Designing a minibinder against a 3D domain-containing protein

The target is a 3D domain-containing protein from Candidatus Epulonipiscium sp., possibly just one domain of it. The site is a patch of loops rich in glycine and proline.

Target sequence: MVSSQITGEKLIQEAQNKIIERGTKSKNEIDGYTYAKALNVKATGYTPYDPGCNGITATGTQAKKGVIAVDPNVIPLGTKVYIPGYGKAVAEDVGGAIKGNKIDLCYTSKAEAYGWGVRNVTVYILND

Starting binder, 69 residues: SIKIKFLNYLFEIEENKRNGPLIYLYKLVRKKNGKYGYRHQKARVHKTYKKLFKWMLEQMKEIIKEALQ

The predicted pose of the binder on its target:
Amino acid sequence: MVSSQITGEKLIQEAQNKIIERGTKSKNEIDGYTYAKALNVKATGYTPYDPGCNGITATGTQAKKGVIAVDPNVIPLGTKVYIPGYGKAVAEDVGGAIKGNKIDLCYTSKAEAYGWGVRNVTVYILND
Amino acid sequence: SIKIKFLNYLFEIEENKRNGPLIYLYKLVRKKNGKYGYRHQKARVHKTYKKLFKWMLEQMKEIIKEALQ
Repeated sequence: MVSSQITGEKLIQEAQNKIIERGTKSKNEIDGYTYAKALNVKATGYTPYDPGCNGITATGTQAKKGVIAVDPNVIPLGTKVYIPGYGKAVAEDVGGAIKGNKIDLCYTSKAEAYGWGVRNVTVYILND
Repeated sequence: SIKIKFLNYLFEIEENKRNGPLIYLYKLVRKKNGKYGYRHQKARVHKTYKKLFKWMLEQMKEIIKEALQ
């Protein structure tokens, strides 16, 4: 049995090597993207053609696939994200029902939005 | 948040330090169960409250035009 001192020195070296590797290669990677942090949220789908919607986001951009509605106290408007199962997105919109760890995914058709349904997903906040 | 009723609409104003103040517009609608609720219409973030209130007045003008038709 290897002494605990020798094993401990090996583990420390491995941790130091992982820190160095992180400095040259991001450990925060998903599907080829680097990210700063991850959030678990409940995600629904919507279309800009829902009754009463004018197709314009809270930031004044056109609502289309790749836009998400967020709670801006959780995910600031303008934040770029990656969401497995949806793709890259930008937080451009808001809604009264979208608070806390909840987001709404913009789709161009009701069939796509309904096909998404309601899912718990991870939102990866992307690096610049 | 601040809520302001105007005709059959509701404005809700939220503070947000990072992005600036937010304003939501809802319309009072009758649901399938016969009860009334508020349906989201629009929302905008603004850099200042001055700009937010200007935008709100523009929406009020459009609401009045709709009501007079």

All structures and binding outcomes here come from computer prediction, not from measurement.

The binder starts out touching the target mainly through strands 3 and 4. On strand 3, N19 and L22 meet target L77 and P72, while Y24 and Y26 cover the target's V94 to G96 stretch, with Y24 also hydrogen bonding to target K99. Strand 4 runs past target G52, N54 and A58, and binder V45 makes a backbone-to-backbone hydrogen bond with A58. Each round changes the running best and is compared with it. Substitutions always refer to the binder.

Round 1 tries N16K+N19I+Y24A+H40W, which is predicted to be severely damaging. The variant has no reliable placement on the target. Alanine cannot reproduce Y24's cover of target V94 and G95 or its hydrogen bond to K99, and isoleucine removes the polar side chain beside target L77. Either could matter, as could the other two substitutions.

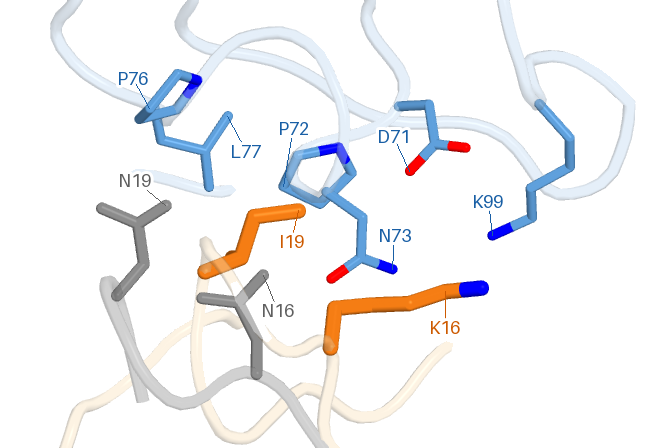
N19I and N16K on the earlier pose near target P72, N73 and L77, with old side chains gray, new ones orange and target residues blue. The close-ups each come from a single predicted structure, whose polar contacts are dashed; only those that persist from model to model count as bonds in the text.

Round 2 makes H40F+K42R, and the modelled interface improves. On strand 4, H40 only grazes the target, whereas F40 rests against target G95 and G96. Glycine leaves its backbone exposed, so a flat, nonpolar ring plausibly suits this surface. R42 touches target N54 more lightly than lysine did, which points toward F40 as the useful change, though neither is tested alone. Both are carried forward.

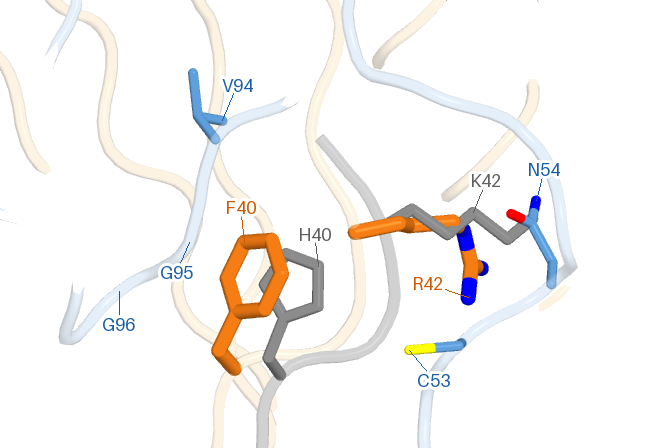
H40F and K42R with target N54, G95 and G96.

With Y24R+F40V+Q41V+V45T in round 3, predicted binding is much weaker. R24 gains a hydrogen bond to the backbone of target G95, but puts a positive charge beside target K99, where tyrosine had a hydrogen bond. V40 no longer reaches target G96, and the more polar T45 loses target L77. Closer packing of V41 on target G52 and C53 evidently does not compensate.

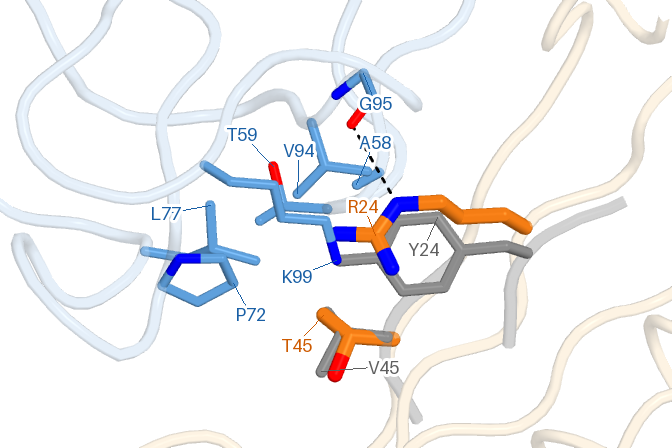
Y24R and V45T with target T59, L77, G95 and K99.

In round 4, E14T+R18D+Q41M+R42E is predicted to impair binding greatly. Binder position 14, on strand 2, loses its light contact with target K99, while D18 still lies against target P76 and E42 hydrogen bonds to target N54. These modest shifts do not explain so large a drop. Turning two arginines into acids may be unfavorable, but that is a guess.

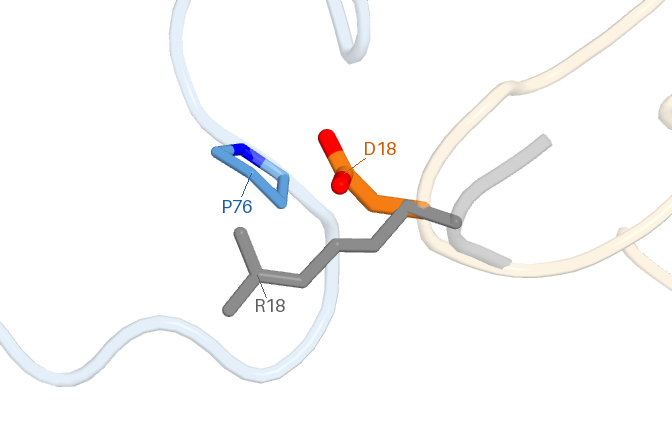
R18D beside target P76.

Round 5 brings R18V+Y24V+F40H+A43F, and the modelled interface deteriorates sharply. No dependable pose emerges. Both the binder's tyrosine over target V94 and its phenylalanine over G95 and G96 are gone. A large ring also replaces A43, whose methyl group sits close to target T57, A58 and V94, so crowding is another possible cause.

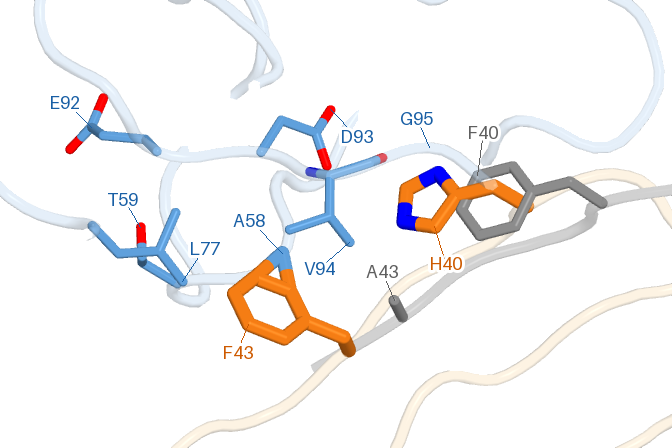
F40H and A43F with target A58, V94 and G95.

N19Q+Y24F+R44F+V45I, in round 6, is predicted to be highly damaging. The changes look mostly conservative, yet the binding mode becomes uncertain. F24 lacks the hydroxyl that reaches target K99, Q19 lengthens the side chain next to target L77, and F44 puts a rigid ring where arginine lay along target A58 and G60.

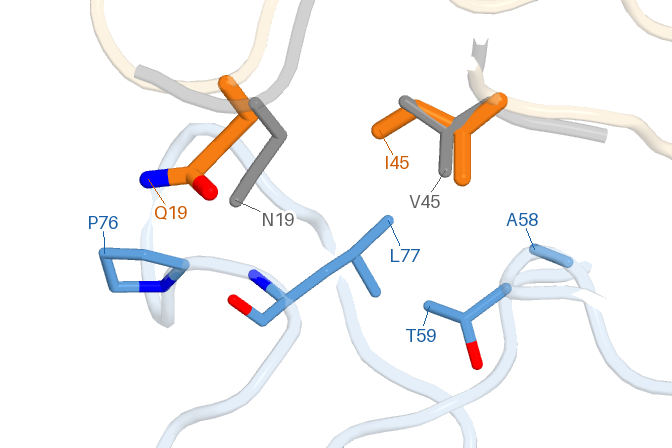
N19Q and V45I superposed on the earlier pose, near target A58, T59 and L77.

Round 7 tests Q41T+V45I, and predicted binding is weaker. T41 sits more snugly against target G52, and I45 keeps valine's backbone bond to target A58 and its packing with T59 and L77. The contacts offer no clear reason for the decline, but they show that isoleucine can occupy position 45 without abolishing the pose.

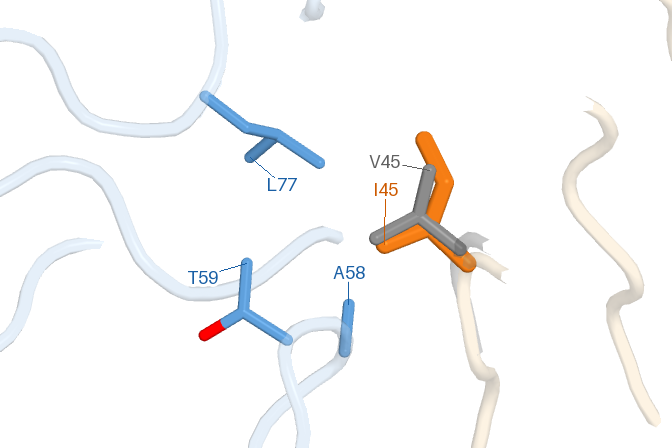
V45I with target A58, T59 and L77.

For round 8 the substitutions are N16F+Y24L+Y26F+A43S, and they are predicted to impair binding severely. The model cannot settle on a complex. Leucine could offer target V94 a greasy surface, but cannot hydrogen bond to K99. The binder also loses the hydroxyl of Y26, which lies over target G96, so the blame cannot be narrowed to one position.

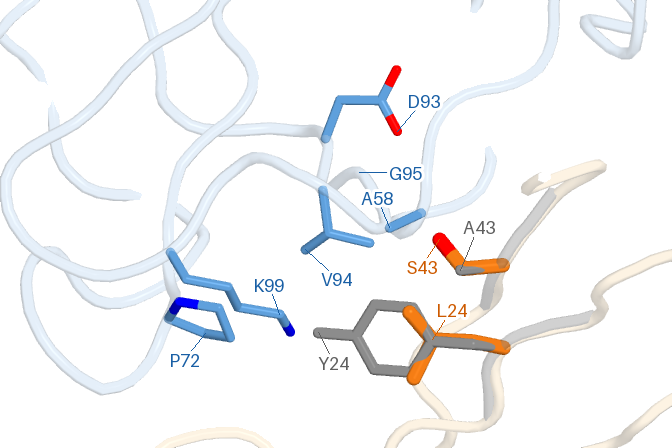
Y24L and A43S laid onto the earlier pose, with target A58, V94 and K99.

Round 9 rewrites part of strand 4 with F40R+Q41E+R42V+A43D, and predicted binding is far weaker. There is no trustworthy pose to inspect. Charged groups replace the ring on the target's glycines and the methyl near target A58 and V94. Stripping water from those charges would probably be costly on such a surface.

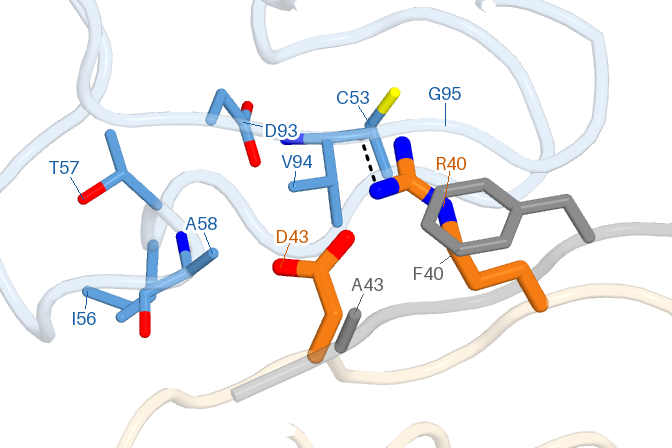
F40R and A43D with target A58, D93, V94 and G95.

Round 10 introduces N19Y+P21Y on strand 3, which is predicted to be advantageous. Y19 retains the packing and hydrogen bond with target L77 and adds contact with target P72, a natural partner for an aromatic ring. Position 21 makes no lasting contact either way, although removing proline may help the strand. Binder R42 closes in on target N54, while L22 loses target V94 and V45 loses T59 and L77. Both tyrosines join the running best.

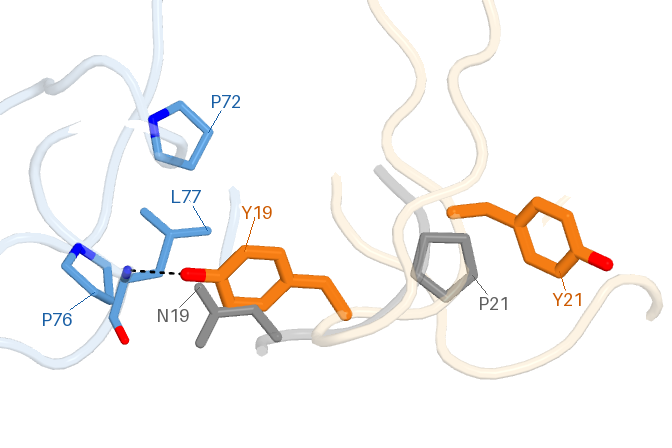
N19Y and P21Y with target P72, P76 and L77.

With N16G+A43N+R44N+V45R in round 11, the modelled interface deteriorates badly. The binder finds no convincing position. Three of the substitutions surround target A58: A43 grows larger and polar, R44 loses the long chain that lay against target I56 and A58, and V45 becomes long and charged. Together they may disrupt the backbone pairing there.

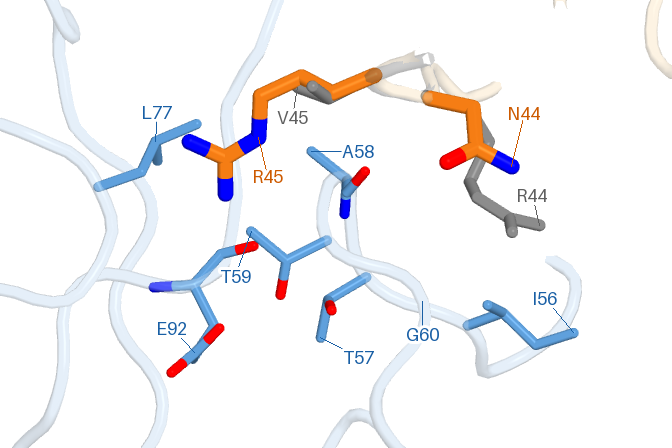
V45R and R44N on the earlier pose, alongside target I56, A58 and T59.

Round 12, Y19E+L22P+R42L+V45A, is predicted to be very damaging. The pose is again unresolved. Glutamate removes the ring from target P72 and L77, and leucine cannot replace the polar end of R42, which by now hydrogen bonds to the backbone of target G52. Proline, lacking a backbone NH, may also distort strand 3.

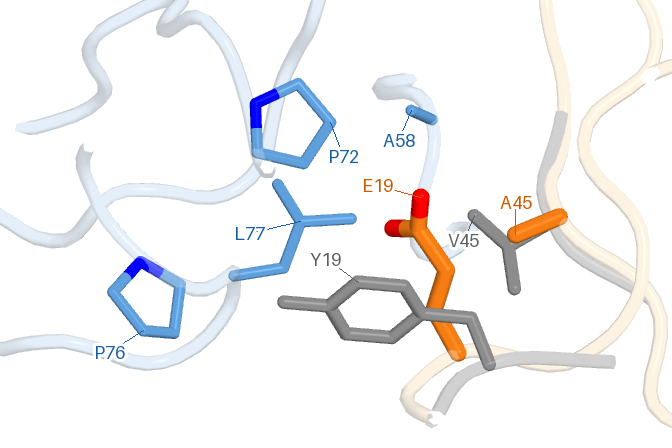
Y19E and V45A overlaid on the earlier pose, with target A58, P72 and L77.

In round 13, F40Q+A43I makes predicted binding much weaker. No reliable arrangement is found. Glutamine replaces the flat face on target G95 and G96 with a flexible polar chain, while isoleucine adds branched bulk near target A58 and V94. Lost packing, crowding or both could be responsible.

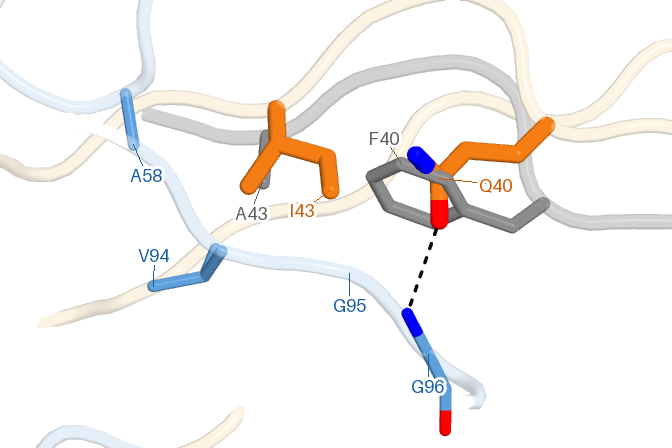
A43I and F40Q with target A58, V94, G95 and G96.

Round 14 tries A43M+V45L, which is predicted to impair binding heavily. Both side chains stay hydrophobic and F40 is intact, yet the complex is poorly defined. Both also grow, suggesting that the binder has little spare room where its backbone meets target A58.

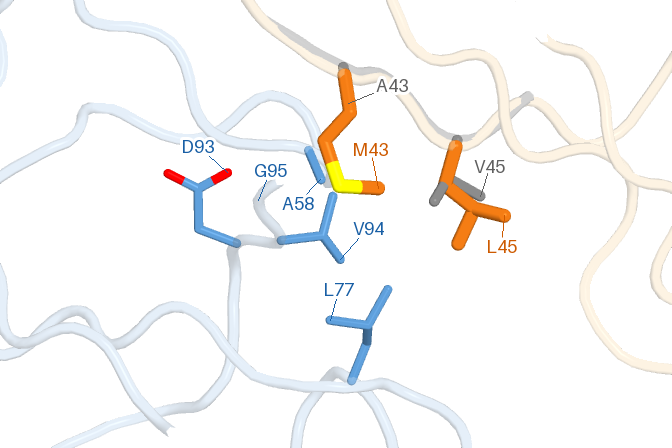
A43M and V45L placed on the earlier pose, near target A58, L77 and V94.

Round 15 combines L7M+N16H+L22F+E62L and is predicted to improve binding. Where L22 only brushed target P72, F22 lies against P72, L77 and V94, apparently filling a hydrophobic patch that leucine underused. On strand 2, H16 turns a glancing contact with target N73 into a hydrogen bond, and binder V45 regains target T59. M7 in a loop and L62 in the helix have no persistent target contact. All four are kept, with their separate contributions unknown.

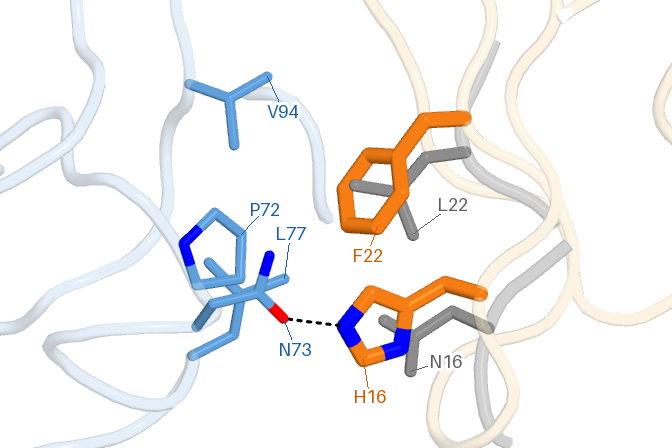
L22F and N16H with target P72, N73, L77 and V94.

Round 16 pairs F22W+F40Q, and the modelled interface deteriorates greatly. The binder's placement becomes doubtful. Tryptophan may be too large for the patch formed by target P72, L77 and V94, but F40Q also appeared in round 13 and could account for the result without it.

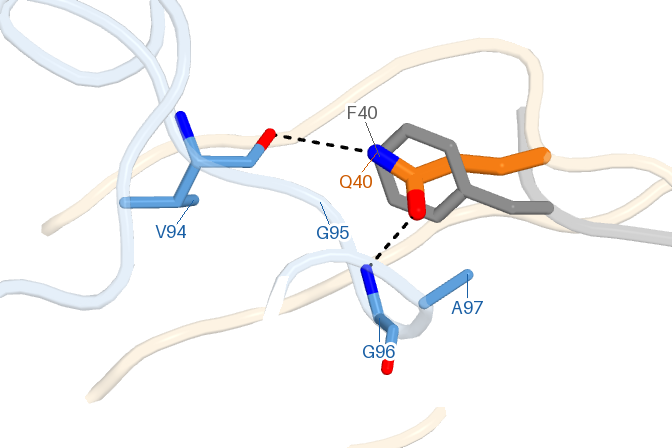
F40Q beside target V94, G95 and G96.

R18L+R44F, in round 17, is predicted to be damaging. L18 loses the loop's faint contact with target P76. F44 only skims target A58, whereas arginine lay against both I56 and A58. Binder V45 gains contact with A58, but the likely lesson is that arginine's flexible chain follows this surface better than a ring does.

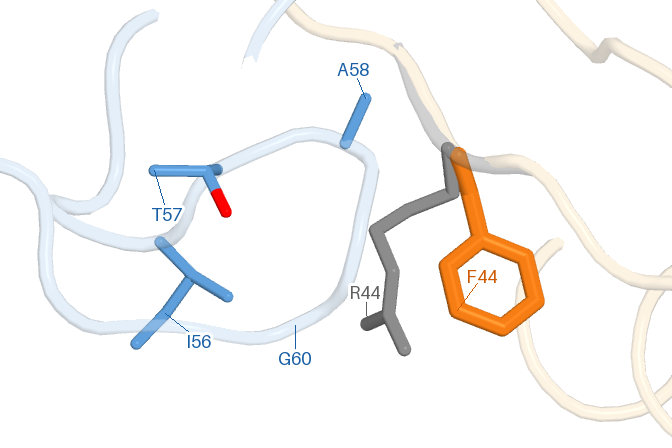
R44F with target I56, A58 and G60.

Round 18 makes F22M+V45N, and predicted binding is far weaker. The prediction gives no firm pose. Methionine lacks the broad ring that spans target P72, L77 and V94. Asparagine could in principle keep the backbone bond to target A58, but it is polar and favors strands less than valine does.

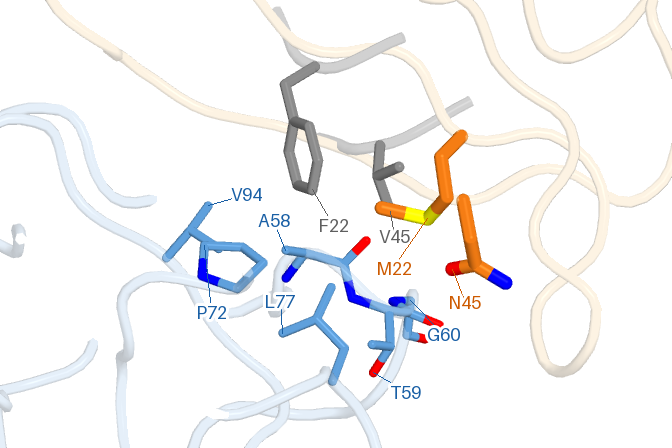
V45N and F22M with target A58, T59, P72, L77 and V94.

Round 19 applies R18K+H46F+L52A+F53L, which is predicted to be advantageous. K18 grazes target P76 just as arginine did, and binder F46 on strand 4 and A52 and L53 in the helix make no sustained target contact. The contacts do not explain the gain, which may come from the binder's own fold. All four are retained.

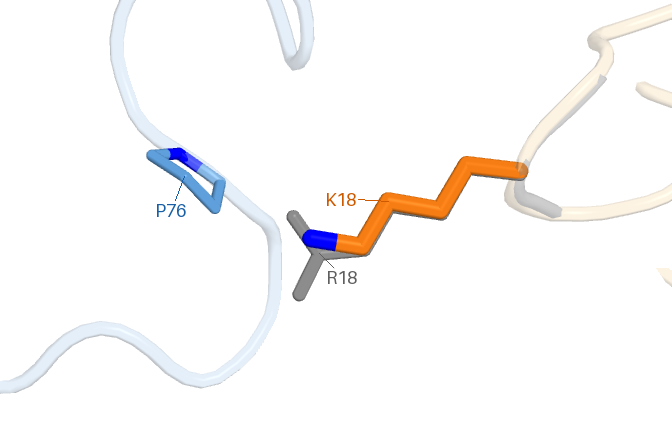
R18K beside target P76.

The round 19 design is the overall best, with a confidently modelled interface and much stronger predicted binding than the start. It accumulates the substitutions of rounds 2, 10, 15 and 19.

Final binder: SIKIKFMNYLFEIEEHKKYGYFIYLYKLVRKKNGKYGYRFQRARVFKTYKKALKWMLEQMKLIIKEALQ

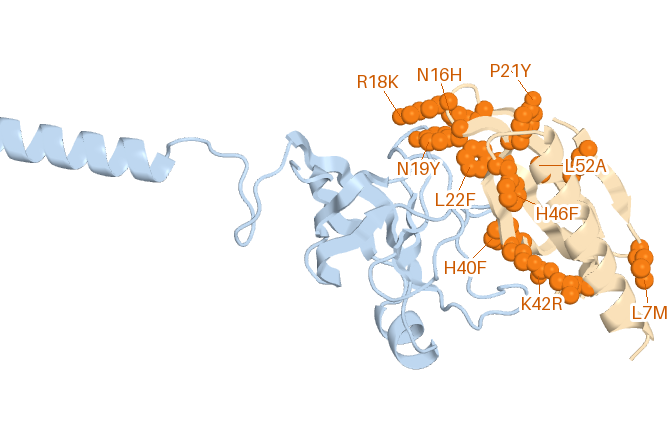
The whole final complex, with the target pale blue, the binder pale orange and side chains that differ from the start as orange spheres.

For this target, the predictions favor aromatic rings laid over its nonpolar loops. That means binder Y19 and F22 on target P72 and L77, with F22 also reaching V94, and binder F40 and Y26 over the G95 and G96 stretch. Position 24 is best left as tyrosine, which both covers target V94 and hydrogen bonds to K99. Polar contacts complete the interface: binder H16 bonds to target N73, and R42 and R44 bond to the backbones of target G52 and A58, with Q41 resting on G52.

Near target A58, the predictions favor a close backbone approach, with a small alanine at binder position 43 and a compact valine at 45. They disfavor extra bulk or polarity at those two positions, loss of the rings at 22, 24 or 40, a ring at 44, and positive charge next to target K99. Every round changes several residues at once, so these preferences are inferences from combinations.